An antibody against the Escherichia coli regulatory protein AriR faces a mixed surface: greasy side chains lie among charged ones along helices that end in an acidic tail. The problem is to cover nonpolar groups without leaving charges stranded away from water.

The target sequence is MLEDTTIHNAITDKALSSYFRSSGNLLEEESAVLGQAVTNLMLSGDNVNNKNIILSLIHSLETTNDILKADVIRKTLEIVLRYTADDM

The starting antibody Fv is VH: EVQLVQSGAEVKKPGESLKISCKGSGYNSTNYFMGWVRQMPGKGLEWMGYIFTLVDYIRYSEKFKVQVTISADKSISTAYLQWSSLKASDTAMYYCARADWRTGYVQPFDVWGQGTLVTVSS VL: DIVMTQTPLSLSVTPGQPASISCRSSQSLDDLDGSAYLHWYLQKPGQSPQLLIYEGSNRDSGVPDRFSGSGSGTDFTLKISRVEAEDVGVYYCMQTFQAPLTFGQGTKVEIK

Predicted structure:
Amino acid sequence: MLEDTTIHNAITDKALSSYFRSSGNLLEEESAVLGQAVTNLMLSGDNVNNKNIILSLIHSLETTNDILKADVIRKTLEIVLRYTADDM
Amino acid sequence: EVQLVQSGAEVKKPGESLKISCKGSGYNSTNYFMGWVRQMPGKGLEWMGYIFTLVDYIRYSEKFKVQVTISADKSISTAYLQWSSLKASDTAMYYCARADWRTGYVQPFDVWGQGTLVTVSS
Amino acid sequence: DIVMTQTPLSLSVTPGQPASISCRSSQSLDDLDGSAYLHWYLQKPGQSPQLLIYEGSNRDSGVPDRFSGSGSGTDFTLKISRVEAEDVGVYYCMQTFQAPLTFGQGTKVEIK
């Protein structure tokens, strides 16, 4: 079981990590989705960078049938995409 | 200005291979999905799949995933649609179209290419 | 797969008169925040499709205000308050709620 501190320390993009940490309960469900994506990457030995997080979230979105879960995944993905620029 | 320019019309025989292209300009193509849409003669629109080059993610419609290959070359902002062995039933107009993801929703296709007519006949 | 059903499939309109096109989905297209993953396109004769309305009711840039979209859940409507000659073509609804992305069958609008 990974703690919130361990999850946020693994995230390479510190602005992304800070945004989720500073949001408190406002992003509780989105933080849980992010945390699961980070945990899955760490357990598979993959780099915990924004591109891998985005890919993990897209995969989760494409395979879920739960409308409520899908909504939280979409909102989490939007936040990570906001902090990500491949050519910047 | 944002543009999607597709390769020209193709006349082919069954069994031949084909790769058509869609070149984007006037925007950062890595931040958009590039989709492919088929329109058979006199018929409606069918989504075939898309590619998201930021993370090298490709999603196919189940109907098309064994029929075509979607790819891209990020260095020249170009997406491709490719058949290894064409059939007469592949005769159709093929459009590329882009969609933005950055607003937190899968966005509609907002800019479309001019289309590539592919004719496959013996 | 989400099935999108348009009615009518063909519509013949006197210039200057209103037109209304219905799109029904096999499941709700609403997000929990009230956004709709339902969009409208026009394909004029010999042209590529062009976006008219996104997310149920938002006009794309440059689209005349005689076009309006409404609806939620499974029932959506595109209205043209006064049909003009340049509005001729086939209108499609499309959902982006989930893959595979799907279109309605199209509604051909003609001037009589």

All structures and binding outcomes here are computed, and none is measured. Numbering is sequential along each chain. Binder residues are marked VH or VL, and the others belong to AriR.

Do VH Tyr57Arg in CDR-H2 and VH Trp101Leu in CDR-H3 reduce affinity? The starting design has no reliable pose, so what these aromatic residues touch is unknown.

Yes, predicted affinity falls, and the start remains the working design. Losing two broad rings may cost packing surface, but the variant has no dependable pose either.

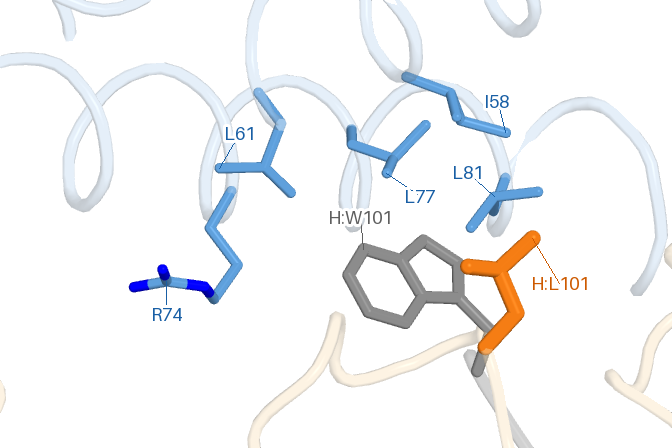
VH Trp101Leu, with the old side chain gray, the new one orange, and target residues including Ile58, Leu77 and Leu81 blue. Throughout, dashed lines are the polar contacts of just the one model drawn; the description keeps to bonds found in a majority of the models.

Would VH Val55Gln in CDR-H2, with VH Trp101Gly and VH Gly104Asn in CDR-H3, give AriR a stronger partner?

No, a weaker one is predicted. Contacts remain unresolved, though the substitutions remove nonpolar bulk and shift a flexible glycine, which could reshape CDR-H3.

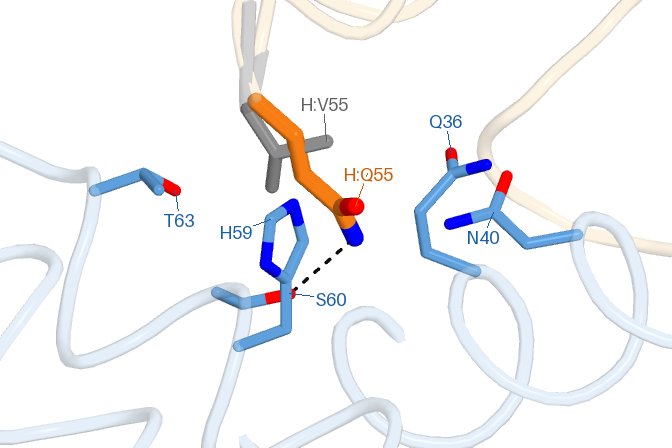
VH Val55Gln near target His59, Ser60 and Thr63, with the old binder overlaid on the new pose.

What would you expect VH Arg102Ile and VH Val106Tyr, both in CDR-H3, to do to binding?

Probably nothing: the prediction is about level, and neither is kept. Removing a charge and adding a ring still leaves the binder's placement uncertain.

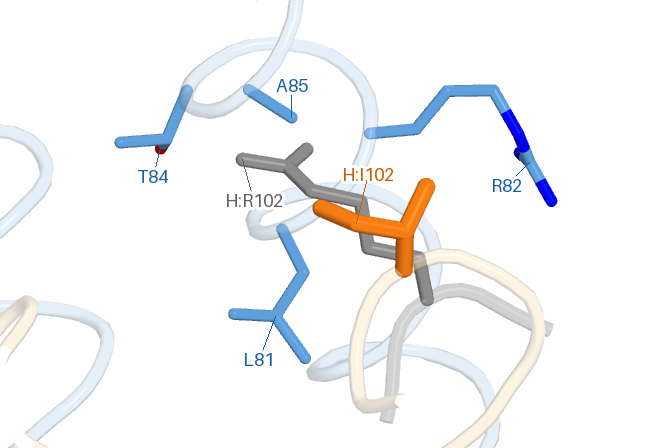
VH Arg102Ile beside target Leu81, Arg82, Thr84 and Ala85.

Would VH Trp101Leu alone disrupt binding?

Yes, modelled binding suffers. There are no trustworthy contacts to consult, but this isolated substitution suggests that a short, branched side chain replaces tryptophan poorly here, even though both are hydrophobic.

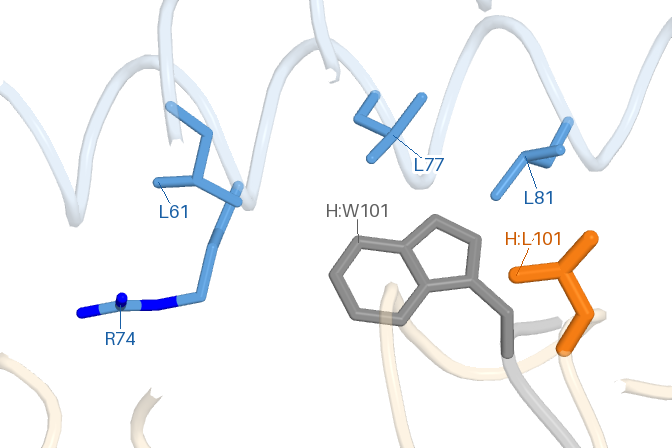
VH Trp101Leu among target Leu61, Arg74, Leu77 and Leu81.

Would VH Leu54Gly in CDR-H2, paired with VH Arg102Gln, be a gain or a loss?

A predicted loss. Glycine gives up a nonpolar side chain and glutamine a positive charge, but without a settled pose the cause stays open.

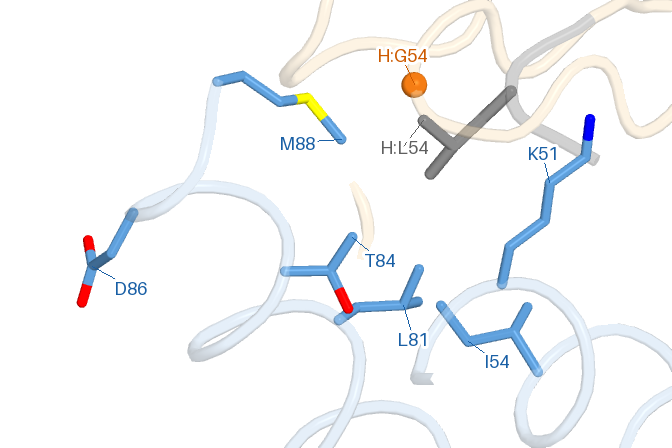
VH Leu54Gly near target Lys51, Ile54, Leu81 and Thr84.

Does VH Tyr50Ser, at the start of CDR-H2, reduce affinity when combined with VH Arg102Thr?

Yes, computed affinity drops. The tyrosine might support the neighbouring loops, although no reliable geometry confirms this or separates the two effects.

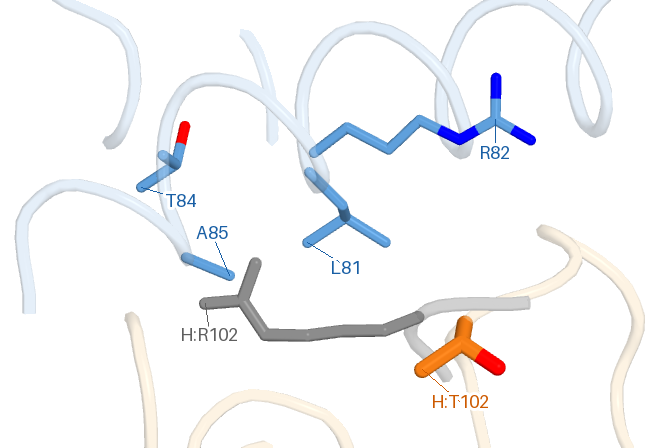
VH Arg102Thr beside target Leu81, Arg82, Thr84 and Ala85.

Do VH Arg102Val and the CDR-L1 substitution VL Leu32Tyr make a stronger partner than the working design?

No, the modelled partner is weaker, so the starting sequence stays. The pose is again too uncertain to implicate either the lost charge or the bulkier ring.

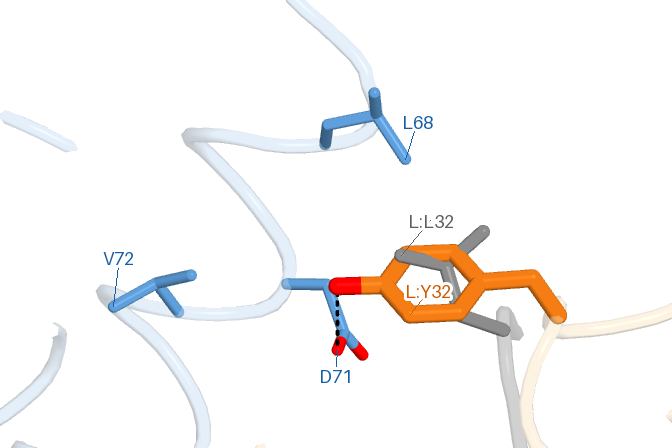
VL Leu32Tyr near target Leu68, Asp71 and Val72.

What, if anything, should VH Trp101Met, VH Thr103Leu and the CDR-L2 substitution VL Asp60Phe do to binding? None of the old residues has an established contact.

They are predicted to strengthen it, and this variant becomes the working design. A credible pose emerges, with VH Met101 nestled against Ile58, Leu77 and Leu81. VH Leu103 only grazes Glu78, and VL Phe60 makes no consistent contact. Long, flexible methionine may fit this hydrophobic patch where leucine or glycine cannot, but the credit belongs to the three substitutions together.

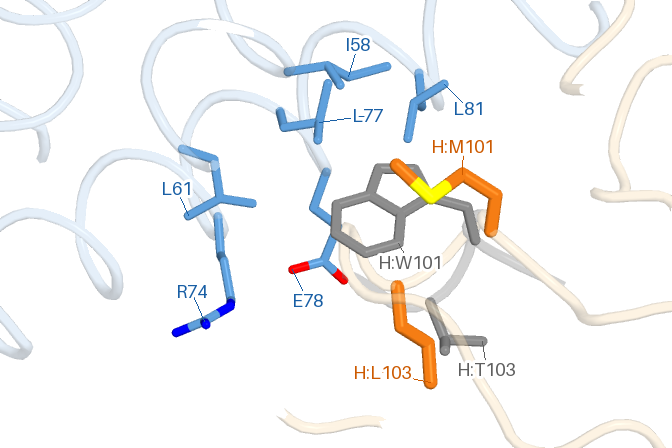
VH Trp101Met and VH Thr103Leu with target Ile58, Leu77, Glu78 and Leu81.

Would VH Phe52Trp and VH Asp100Ile disrupt binding? VH Phe52 in CDR-H2 rests on Ile58 and Leu81, while VH Asp100 in CDR-H3 has no lasting target contact.

No, predicted binding improves greatly, and both carry forward. VH Trp52 keeps the phenylalanine's partners and reaches Ile54, whereas VH Ile100 still lacks a steady partner. VH Asp56 gains a salt bridge to Lys51, and the VH Leu103 backbone hydrogen-bonds to Glu78. VH Tyr57 leaves His59, and VH Lys74 no longer sits near the like charge of Lys51. The larger ring plausibly covers the patch better, though removing the aspartate may also matter.

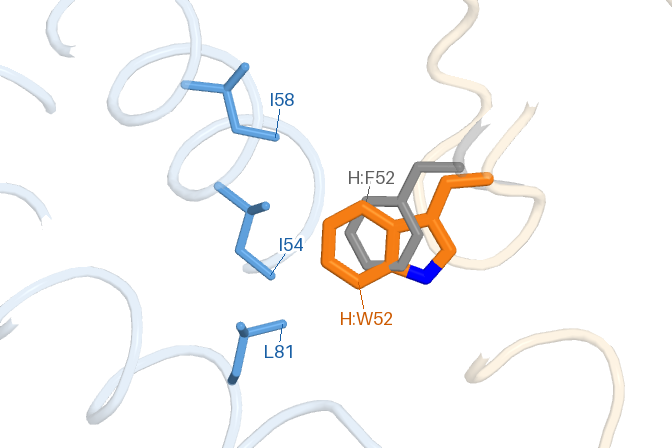
VH Phe52Trp with target Ile54, Ile58 and Leu81.

Is VH Asn31His a gain or a loss? This CDR-H1 asparagine hydrogen-bonds to Asp87 in the target's tail.

A slight computed gain, and it is kept. VH His31 lies against Leu81 and Asp86 and hydrogen-bonds to the Thr84 backbone, while VH Thr30 picks up Asp87 and Met88. The ring seems to bridge helix and tail, perhaps partly offset by lost packing of VH Val55 against Leu55 and VH Asp56 against Lys51.

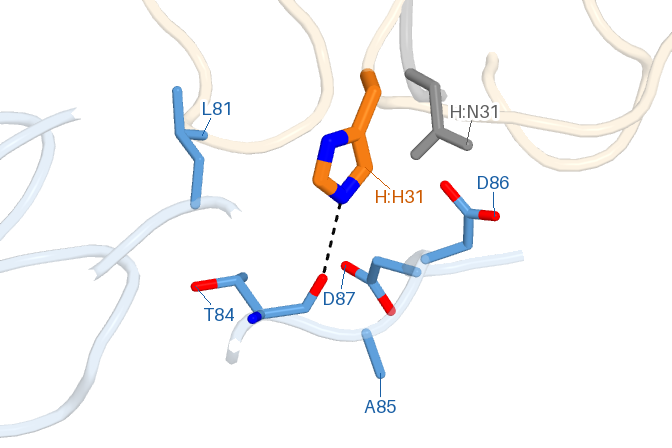
VH Asn31His near target Leu81, Thr84, Asp86 and Asp87.

Do VH Thr30Asn and VH Val55Tyr reduce affinity? VH Thr30 hydrogen-bonds through its backbone to Asp86, bonds to the Asp87 backbone, and touches Asp87 and Met88. VH Val55 meets Lys51 and Ile54.

Yes, predicted affinity falls sharply, and both are dropped. VH Asn30 loses hold of the tail, while VH Tyr55 merely keeps the valine's partners. VH Trp52 slips off Ile54 and VH His31 loses its Thr84 bond, despite new contacts elsewhere, such as VH Asn28 with Asp87. Loss of the threonine, crowding by the tyrosine, or both may shift the binder.

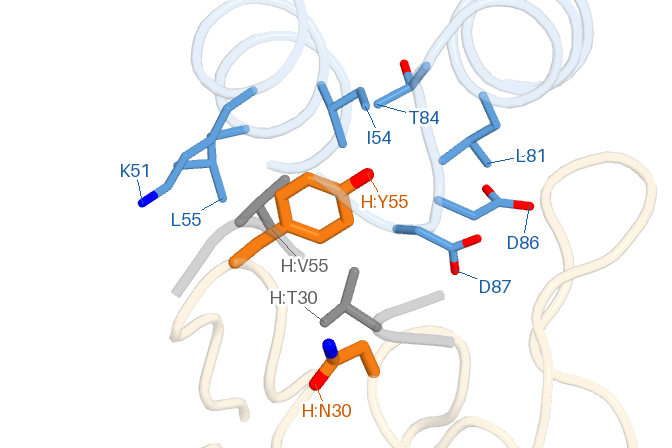
VH Val55Tyr and VH Thr30Asn with target Lys51, Ile54, Asp86 and Asp87.

Could VH Ser29Asn, VH Thr30Lys and VH His31Val give AriR a stronger partner? VH Ser29 hydrogen-bonds to Asp86, VH Thr30 holds Asp86 through Met88, and VH His31 contacts Leu81, Thr84 and Asp86.

No, a weaker one is expected, and the working design stands. VH Lys30 forms a salt bridge with Asp86, VH Val31 bonds to it backbone to backbone, and VH Asn29 only brushes the tail. However, VH Lys74 loses its salt bridge to Asp87. One ion pair thus replaces another, which may not repay the lost hydrogen bonds.

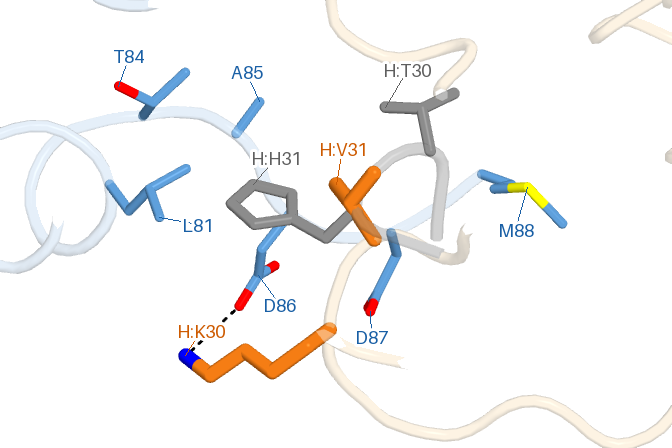
VH His31Val and VH Thr30Lys near target Thr84, Asp86, Asp87 and Met88.

What would you expect from VH Ser29Phe alone, given the serine's hydrogen bond to Asp86?

Probably nothing: computed binding is about the same, and the variant is set aside. VH Phe29 finds no stable partner, and VH Thr30 releases Asp87 and Met88. New packing, including VH Leu54 against Asp86 and VH Val55 against Leu55, may compensate.

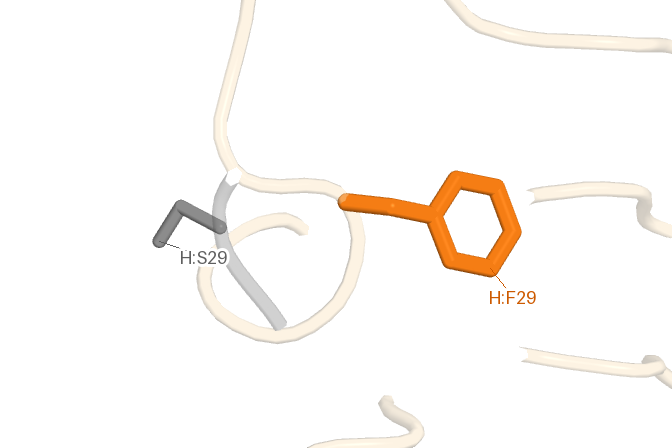
VH Ser29Phe, with the old binder overlaid on the new pose and no target residue close enough to draw.

Would VH Ser29Phe together with VH His31Asn disrupt binding? The serine bonds to Asp86, and the histidine engages Leu81, Thr84 and Asp86.

No, modelled binding improves slightly, and both enter the working design. VH Phe29 again has no steady contact, and VH Thr30 again releases Asp87 and Met88. Now, however, VH Asn31 and VH Ile100 touch Met88, and VH Asp56 regains its packing against Lys51. Since histidine is slightly favored alongside VH Ser29, the preference at VH position 31 seems to depend on the surrounding loop.

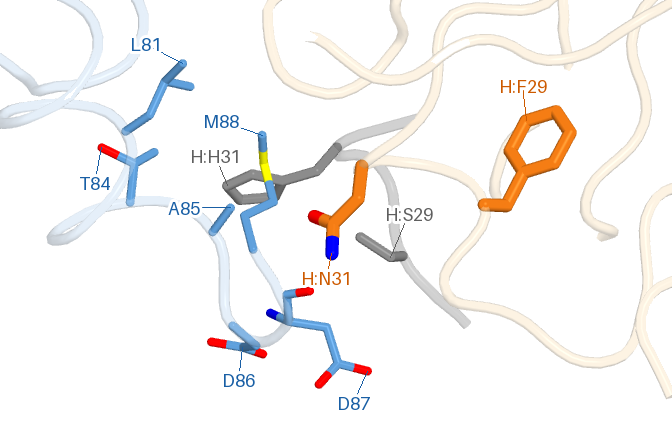
VH His31Asn and VH Ser29Phe with target Leu81, Asp86, Asp87 and Met88.

Would VH Asn28Thr, VH Arg102Lys and VL Ala99Leu be a gain or a loss? VH Asn28 skims Asp86 and Asp87, VH Arg102 skims Glu78 and Met88, and VL Ala99 in CDR-L3 has no persistent contact.

A predicted loss, so none is kept. VH Thr28 hydrogen-bonds to Asp87 and VH Lys102 to the Met88 backbone, while VL Leu99 stays unengaged. Meanwhile VH Met101 loses Leu77 and Leu81, VH Trp52 loses Ile54, and VL Asp33 approaches the like charge of Asp71. Added bonds to the tail apparently cannot replace hydrophobic packing on the helices.

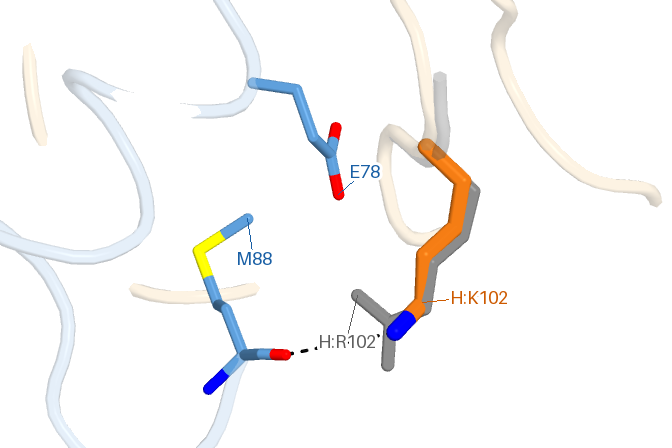
VH Arg102Lys near target Glu78 and Met88.

The best design overall carries VH Ser29Phe, VH Phe52Trp, VH Asp100Ile, VH Trp101Met, VH Thr103Leu and VL Asp60Phe. It has a confidently modelled interface and is predicted to bind far better than the start.

Its sequence is VH: EVQLVQSGAEVKKPGESLKISCKGSGYNFTNYFMGWVRQMPGKGLEWMGYIWTLVDYIRYSEKFKVQVTISADKSISTAYLQWSSLKASDTAMYYCARAIMRLGYVQPFDVWGQGTLVTVSS VL: DIVMTQTPLSLSVTPGQPASISCRSSQSLDDLDGSAYLHWYLQKPGQSPQLLIYEGSNRFSGVPDRFSGSGSGTDFTLKISRVEAEDVGVYYCMQTFQAPLTFGQGTKVEIK

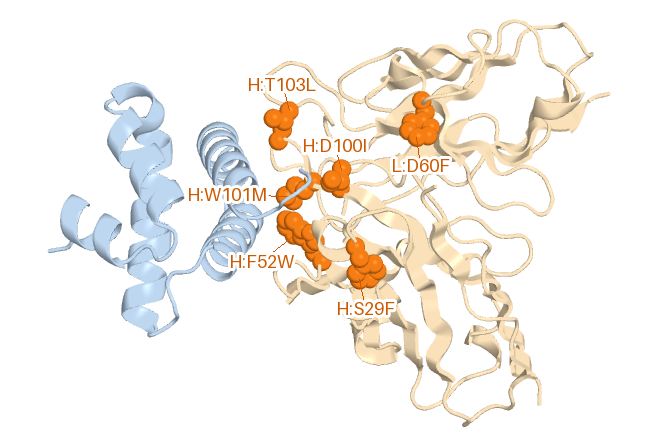
The whole final complex, with AriR pale blue, the binder pale orange, and side chains that differ from the start as orange spheres.

The predictions favor a hydrophobic centre: a broad aromatic ring at VH 52 over Ile54, Ile58 and Leu81, and a flexible nonpolar chain at VH 101 against Leu77 and Leu81, though each arrives with other substitutions. Aliphatic side chains extend the packing, with VH Val55 on Ile54, VH Ile100 on Met88 and VL Leu32 on Ile67.

Around that centre, they favor matched polar partners. VH Asp56 pairs with Lys51, VH Tyr57 and VH Arg59 with Glu62, and VH Tyr105 with Arg74, while the backbones of VH Leu103 and VH Gly104 bond to Glu78 and Arg74 respectively. They disfavor leucine at VH 101, asparagine at VH 30 combined with tyrosine at VH 55, and extra bonds to the acidic tail that come at the expense of the hydrophobic centre.